Scientist: The target is an excisionase family DNA binding domain-containing protein from Pseudomonadota.

Target sequence: MPIERHVSKNMIKEDPVLTTREAAELLGIAVSTAQIWMESGALPAWKTPGGHRRVRLSAVRQLQAQQQAAPPAPPVSAAPAPAVEAAPSFEPPSSHALLDTPREEVFERLVRLAAHATECPIALITVLAGQRQWFKARVGIALQETPRDWAFCNGALATGALFVVGDAASDARFAANPLVTREPHIRFYAGVPLEDAQGRRFGTLCVLDREPRRLRARETRALQELAEIASDEVKRRG

Starting minibinder: SRERELERLGRRVAREVAREYGISEERAEKLWEFERGDAIDEVELEEESPEEIIRRLFEEMFSGGDVPLEEIFRVIDRQ

The two are predicted to dock like this:
């Protein structure tokens, strides 16, 4: 009774073949990263006779499942969607309850852990308010604040997700930033948005380095978990 | 043919971008071989000109990717 075996051919057709770009988009990585993963075997793929890279969706899904076994990115703990206006989903508040408050060990401990877990020399809890980027907690840097225009974190705050700049000196968005061109000569940034009790994204937990680099999956997970703890602490204060 | 035209274009753009970044002609050739299948796929899917697509792909590799260029060459040189 081979009828049931004929049904299984539909499952073969459900595993489409993708290009490098399609795979990169599904994985949330750069095309060049996908190319290297395919060439190294980390993402099983093949080349056609014409030299085109191809990968099956099932291979992408397996790799996604491995990545999903890591702690998820901190949820976009965005405020409940504004019902009205649909104004820009992100603008920094004009002030924040943490602004200009004394140093607190709970936040200082979190930045020290973030620096350690990611092996970055600098870590910050930032607060964006008005035209200021103020540091509630800091390790590895003497600055207490900068102008808001110098902040790297707008990408994280706009999307509600981890934002990474692998080499700020080579990134057109940041190459002229004073934190890059002058002391402390930042090259690497990774930041996770923080949320307050009103559901507003007000700043980041971030790590920085004077050398270009990438985050490993463990480091990403650790940074996201620490950011969730920092947000929970802020939310406890109402 | 269209394929021959794209191949000629890709080799020219590879040399131009490689020269800007101080990369030898020999390595520019290897970079084109590394990119060409994906570049052709992109040309077939996008409305941008073929030259703009190919140039963007090389420039992303050199300045916008997560992988350092030396690691890319280690992979290429292993081929």
């Amino acid at each position: 009774m081979p009828i049931e075996r004929h049904v299984s051919k539909n499952m073969i057709k459900e595993d489409p073949v993708l290009t490098t770009r399609e795979a990169a988009e599904l994985l949330g990585i750069a095309v060049s990263t996908a190319q290297i993963w395919m060439e190294s075997g980390a993402l099983p793929a093949w080349k056609t006779p014409g030299g085109h890279r191809r990968v099956r969706l099932s291979a992408v899904r397996q790799l996604q499942a491995q990545q999903q076994a890591a702690p998820p990115a901190p949820p976009v703990s965005a405020a409940p969607a504004p019902a009205v206006e649909a104004a820009p989903s992100f603008e920094p508040p004009s002030s924040h309850a943490l602004l200009d408050t004394p140093r607190e060990e709970v936040f200082e401990r979190l930045v020290r852990l973030a620096a350690h877990a990611t092996e970055c020399p600098i870590a910050l809890i930032t607060v964006l308010a008005g035209q200021r980027q103020w540091f509630k907690a800091r390790v590895g840097i003497a600055l207490q604040e900068t102008p808001r225009d110098w902040a790297f974190c707008n990408g994280a705050l706009a999307t509600g997700a981890l934002f990474v700049v692998g080499d700020a000196a080579s990134d057109a968005r940041f190459a002229a930033n004073p934190l890059v061109t002058r002391e402390p000569h930042i090259r690497f940034y990774a930041g996770v948005p923080l949320e307050d009790a009103q559901g507003r994204r007000f700043g980041t937990l971030c790590v920085l380095d004077r050398e270009p680099r990438r985050l490993r999956a463990r480091e990403t997970r650790a940074l996201q978990e620490l950011a969730e703890i920092a947000s929970d602490e802020v939310k406890r204060r109402g | 043919s269209r394929e021959r035209e794209l191949e000629r274009l890709g080799r020219r753009v590879a040399r131009e971008v490689a020269r800007e970044y101080g990369i030898s002609e020999e390595r520019a050739e290897k970079l084109w071989e590394f990119e060409r299948g994906d570049a052709i796929d992109e040309v077939e899917l996008e409305e941008e000109s073929p030259e703009e697509i190919i140039r963007r792909l090389f420039e992303e590799m050199f300045s916008g990717g997560d992988v350092p260029l030396e690691e890319i060459f280690r992979v290429i040189d292993r081929q």

All structures and binding outcomes here are computed, not measured.

In the first round, is the Glu46→Phe/Met61→Gln variant a poorer binder than the starting design?

Colleague: No, it is predicted to bind better, and both edits stay. In a binder loop, Glu46 only grazes the target's Arg21, whereas Phe46 packs against it. Position 61, in helix 3, just brushes the target's Gln35 either way. Aromatic rings pair well with arginine, which may explain the gain, but the pose shifts and neither edit is tested alone.

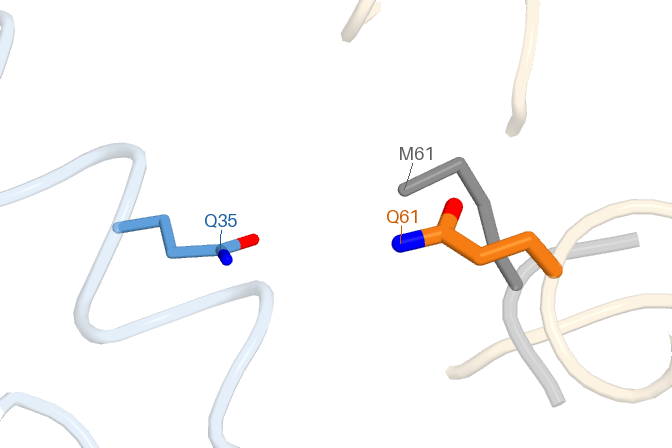
Met61→Gln near the target's Gln35, with the old side chain gray, the new one orange and the target blue. Here and below, any dashes link polar atoms that lie close in one sampled model; only those that persist from model to model count as bonds in the text.

Scientist: What happens to binding with Asp38→Glu/Glu70→Gln/Glu71→Tyr?

Colleague: It likely falls sharply, so the edits are dropped. The binder's Asp38, in helix 2, hydrogen-bonds to the target's Thr20 and Gln35 and forms a salt bridge with its Arg53. The variant has no reliable bound arrangement. Glutamate keeps the charge but may be too long here. The helix 4 edits could also contribute, although Glu70 and Glu71 have no lasting target contact.

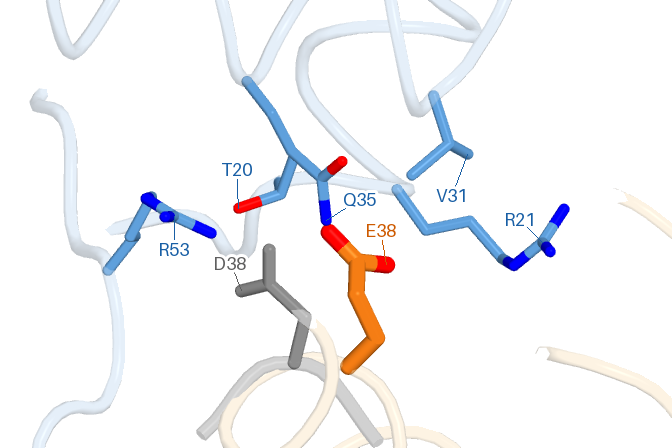
Asp38→Glu among the target's Thr20, Gln35 and Arg53.

Scientist: Suppose Glu3→Thr/Arg36→Thr were introduced. What would happen to binding?

Colleague: It would probably weaken greatly, so neither is kept. In the best design so far, Glu3 in helix 1 hydrogen-bonds to the target's His52, and Arg36 in helix 2 to the backbone of the target's Gly50. The variant cannot be placed with confidence. Threonine may be too short for those bonds, and its branched side chain is a poor fit for helices.

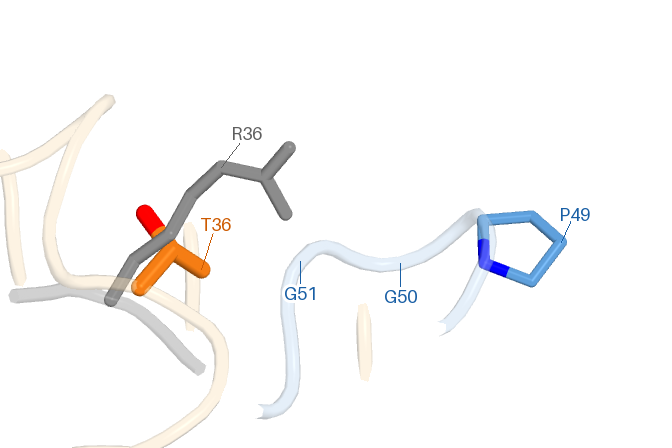
Arg36→Thr beside the target's Pro49, Gly50 and Gly51.

Scientist: Rank Asp38→Ser/Arg74→Asp against the best design so far. Which binds more strongly?

Colleague: The best design so far, by a wide predicted margin, and it stands. No dependable complex emerges for the variant. Serine can hydrogen-bond but lacks the charge with which Asp38 meets the target's Arg53, a plausible cause. The binder's Arg74, in helix 4, makes no steady contact, though reversing its charge could matter too.

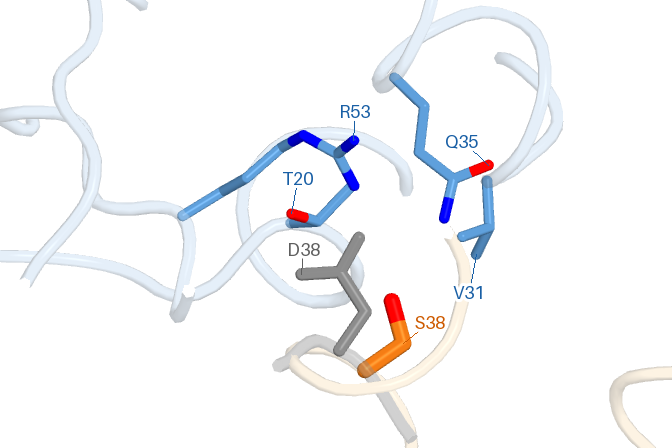
Asp38→Ser with the target's Thr20, Val31, Gln35 and Arg53.

Scientist: Predict the consequence of Arg36→Lys for target engagement.

Colleague: Probably stronger engagement, and the edit is carried forward. Arginine's hydrogen bond to the target's Gly50 backbone gives way to a faint touch from lysine, and the pose shifts. The contacts do not explain the gain, but that bond appears dispensable, at least while the positive charge remains.

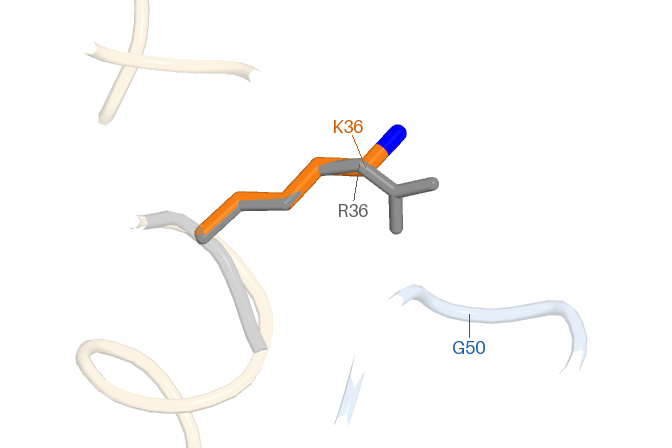
Arg36→Lys next to the target's Gly50.

Scientist: After Asp41→Ser/Phe46→Asn, does binding go down?

Colleague: Yes, it is predicted to go far down, and the edits are discarded. Asp41, in the binder's helix 2, packs against and hydrogen-bonds to the target's His52 and pairs with its Arg54, while the binder's Phe46 rests on the target's Arg21. The variant finds no convincing pose, perhaps through losing the charge, the ring or both.

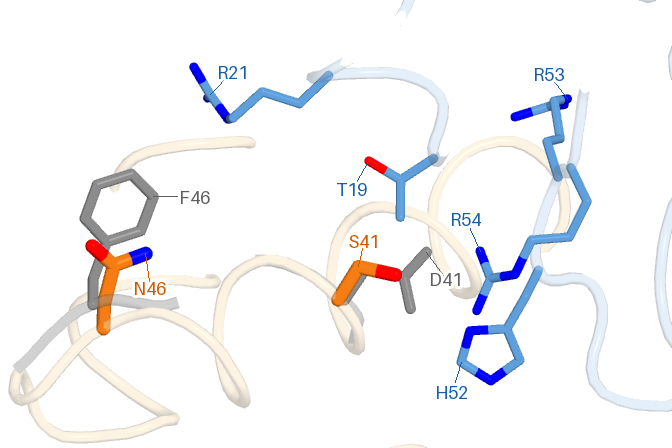
Asp41→Ser/Phe46→Asn near the target's Arg21, His52 and Arg54.

Scientist: Is the Lys36→Asn/Gly37→Thr variant a poorer binder than the best design so far?

Colleague: Yes, much poorer by prediction, so it is set aside. The binder's Lys36 only skims the target's Gly50, but its neighbor Gly37 hydrogen-bonds through its backbone to the target's His52. With the edits, the placement becomes uncertain. Glycine allows a close approach that threonine may block, though this round cannot separate the edits.

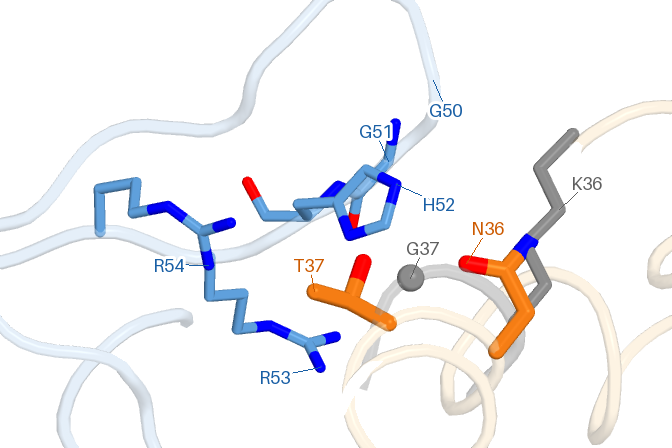
Lys36→Asn/Gly37→Thr beside the target's Gly50, Gly51 and His52.

Scientist: What happens to binding with Phe34→Asn/Gly37→Asp/Asp38→Leu?

Colleague: It likely drops steeply, and none is retained. Phe34, in the binder's helix 2, lies against the target's Gln35 and Glu39 and makes a backbone hydrogen bond to its Arg53. The edits remove that ring, add a side chain at 37 and replace the charged Asp38 with a hydrophobic residue. Any of these could explain why no trustworthy pose remains.

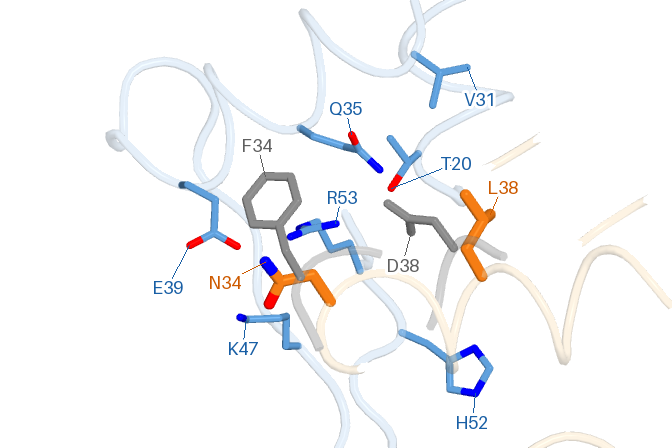
Phe34→Asn and Asp38→Leu among the target's Thr20, Gln35, Glu39 and Arg53.

Scientist: Suppose Gly37→Glu were introduced alone. What would happen?

Colleague: Binding would probably weaken severely, so glycine stays. Its backbone bonds to the target's His52, whereas the glutamate variant has no reliable placement. This round isolates position 37. Crowding is a reasonable inference, since it also fits the variants carrying threonine and aspartate there.

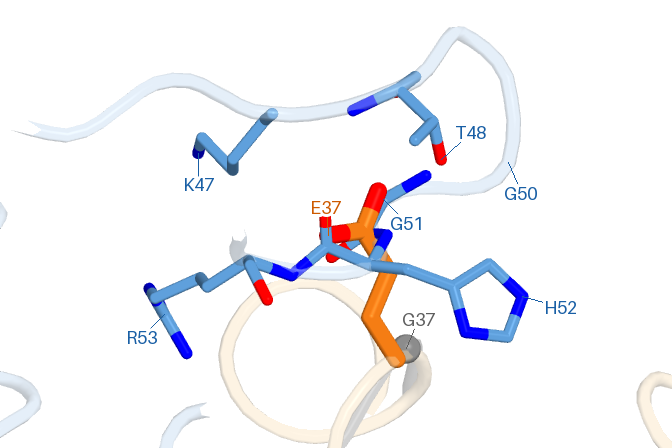
Gly37→Glu near the target's Gly51, His52 and Arg53.

Scientist: Which binds more strongly, Glu35→Ser/Leu57→Phe or the best design so far?

Colleague: The variant is predicted to be far stronger, and both edits are adopted. In the binder's helix 2, Ser35 keeps glutamate's hydrogen bond to the target's Gln35 with a smaller, neutral side chain. In helix 3, Phe57 reaches the target's hydrophobic Val31, where leucine has no regular contact.

The pose also shifts. The binder's Asp38 and Asp41 gain packing against the target's Arg53 and Thr19, respectively, and the binder's Glu60 forms a salt bridge with the target's Arg21. The benefit may come from this broader fit, and neither edit can take sole credit.

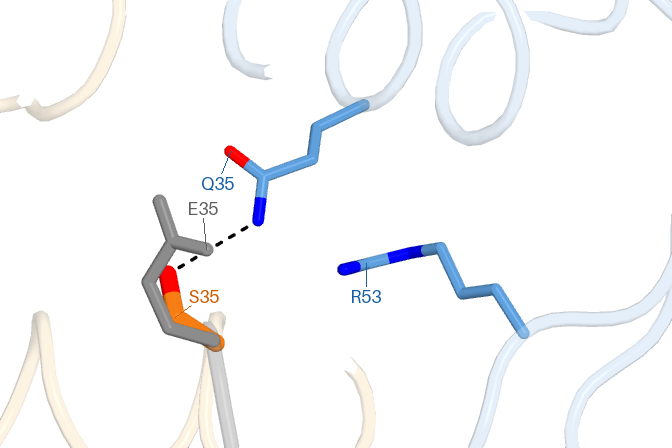
Glu35→Ser with the target's Gln35 and Arg53.

Scientist: Predict the consequence of Gly10→Ala/Glu48→Gly/Gly65→Arg for engagement.

Colleague: Probably stronger engagement, so all three stay. None of these binder positions holds a target contact before or after, and in the shifted pose Phe57 loses its packing against the target's Val31. The contacts leave the gain unexplained. Alanine might steady helix 1, or the loop edits at 48 and 65 might alter how the helices sit.

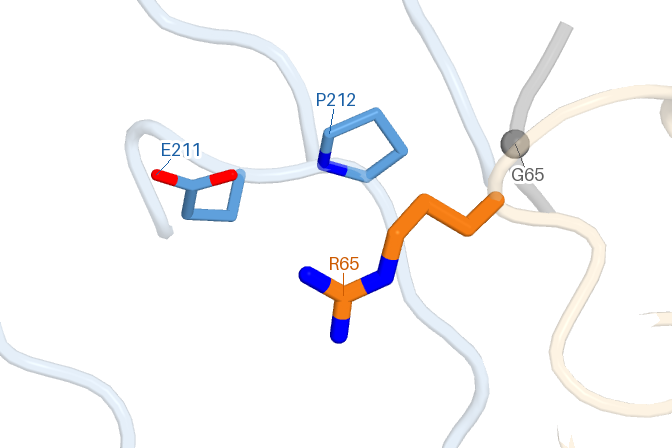
Gly65→Arg with the target's Glu211 and Pro212.

Scientist: Does binding go down after Pro68→Arg/Val75→Phe?

Colleague: Yes, predicted binding goes down, and the edits are left out. Unlike proline, Arg68 reaches from its binder loop to pack against the target's Ser32 and Ile36 and hydrogen-bond to its Thr33. In helix 4, Phe75 keeps valine's contact with the target's Glu39 but trades Ile36 for Ser40.

As the pose moves, other contacts form, but the binder's Asp66 leaves the target's Ala30, and the binder's Val67 leaves the target's Ser32 and Thr33. The new contacts may not repay the lost packing or proline's rigidity.

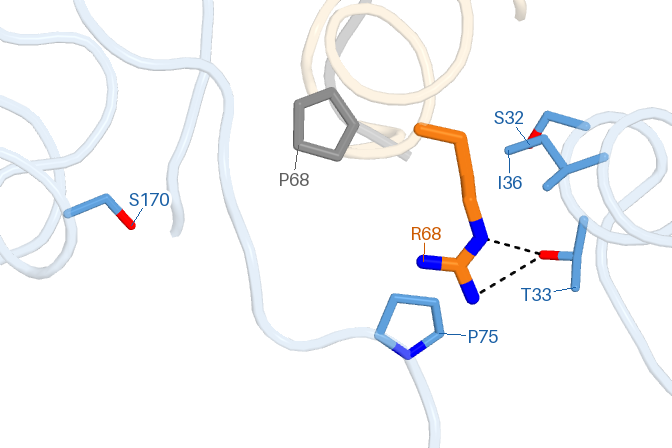
Pro68→Arg beside the target's Ser32, Thr33 and Ile36.

Scientist: Is the Glu42→Leu variant a poorer binder than the best design so far?

Colleague: Yes, it is modelled as poorer, so Glu42 remains in helix 2. Leucine still packs against the target's Arg21 but cannot make glutamate's salt bridge. The pose shifts, and the binder's Glu60 loses its bridge to that arginine too. This suggests that Arg21 needs a charged partner as well as packing.

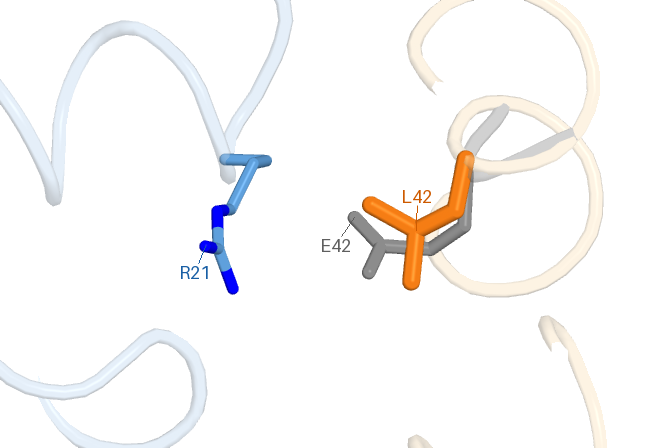
Glu42→Leu next to the target's Arg21.

Scientist: What happens to binding with Ser63→Asn/Glu71→Asp?

Colleague: It likely stays put, and the best design so far is unchanged. Binder position 63, in helix 3, has no persistent contact either way. At 71, both acids graze the target's Ile36, and a faint touch on its Ala79 disappears. The shifted pose adds packing between the binder's Phe34 and the target's Arg53, without evident benefit. These conservative, peripheral edits seem tolerated.

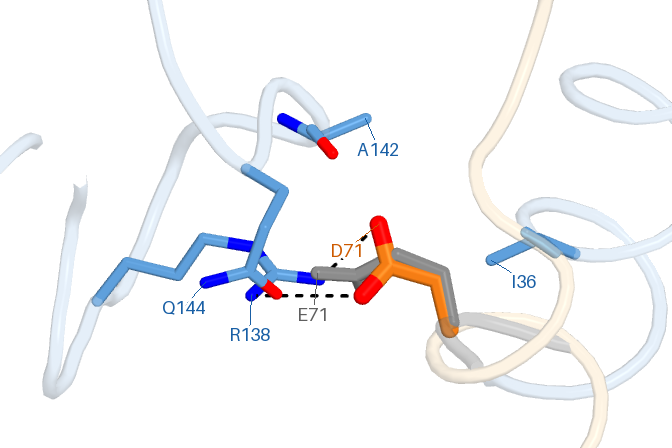
Glu71→Asp with the target's Ile36, Arg138, Ala142 and Gln144.

Scientist: Suppose Ser1→Met/Phe34→Tyr were introduced. What would happen to binding?

Colleague: Probably little change, so they are not taken up. The binder's first residue makes no lasting contact in either form. Tyr34 preserves phenylalanine's packing against the target's Gln35 and Glu39 and the backbone bond to its Arg53, so either ring seems to serve. The pose shifts, bringing the binder's Val67 against the target's Ile36.

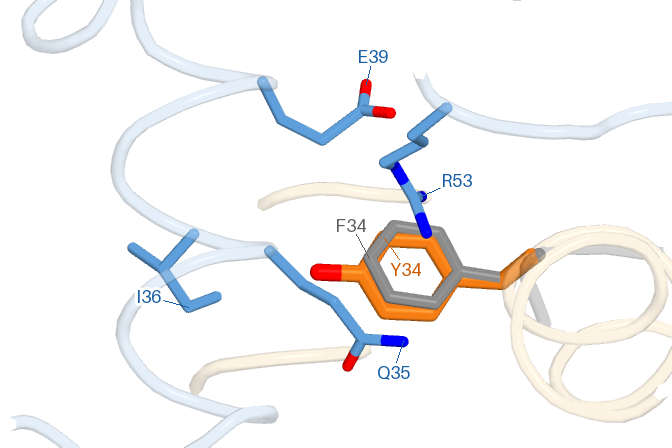
Phe34→Tyr among the target's Gln35, Ile36, Glu39 and Arg53.

Scientist: Which design is best overall?

Colleague: The one carrying Gly10→Ala/Glu35→Ser/Arg36→Lys/Glu46→Phe/Glu48→Gly/Leu57→Phe/Met61→Gln/Gly65→Arg. It is predicted to bind far better than the start, with a confidently modelled interface.

Its sequence: SRERELERLARRVAREVAREYGISEERAEKLWEFSKGDAIDEVELFEGSPEEIIRRFFEEQFSGRDVPLEEIFRVIDRQ

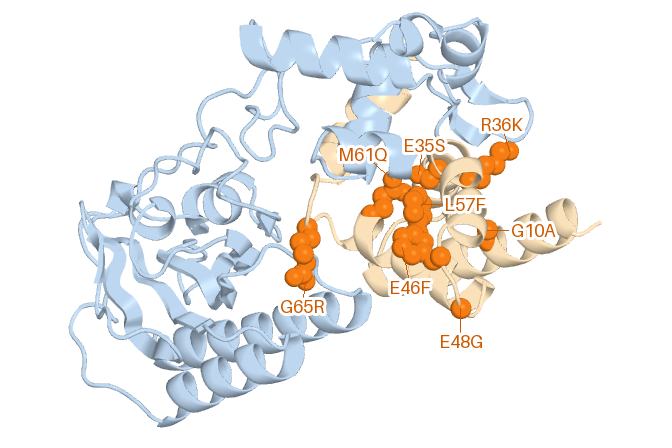
The whole final complex, with the target pale blue, the binder pale orange and side chains that differ from the start as orange spheres.

Scientist: What does this target want from a binder?

Colleague: The predictions favor an acidic helix 2 facing the target's arginines, with Asp38 meeting Arg53, Asp41 meeting Arg54 and Glu42 meeting Arg21. The binder's Leu45, Phe46 and Glu60 surround that last arginine with further packing and charge.

They also favor glycine at binder position 37, beside the target's His52, which the binder's Glu3, Ile40 and Asp41 contact as well. The target's Gln35 is met by an aromatic ring at binder position 34 and by hydrogen bonds from Ser35, Asp38 and Gln61. Small hydrophobic side chains at binder positions 67 and 75 cover the target's helix from Ser32 to Glu39.

The clearest things to avoid, each supported by a single edit, are a bulky side chain at 37 and loss of the charge at 42. Combined edits also argue against replacing Asp38, even with glutamate, removing Asp41 and Phe46 together, placing threonines at 3 and 36, and enlarging 68 and 75 together.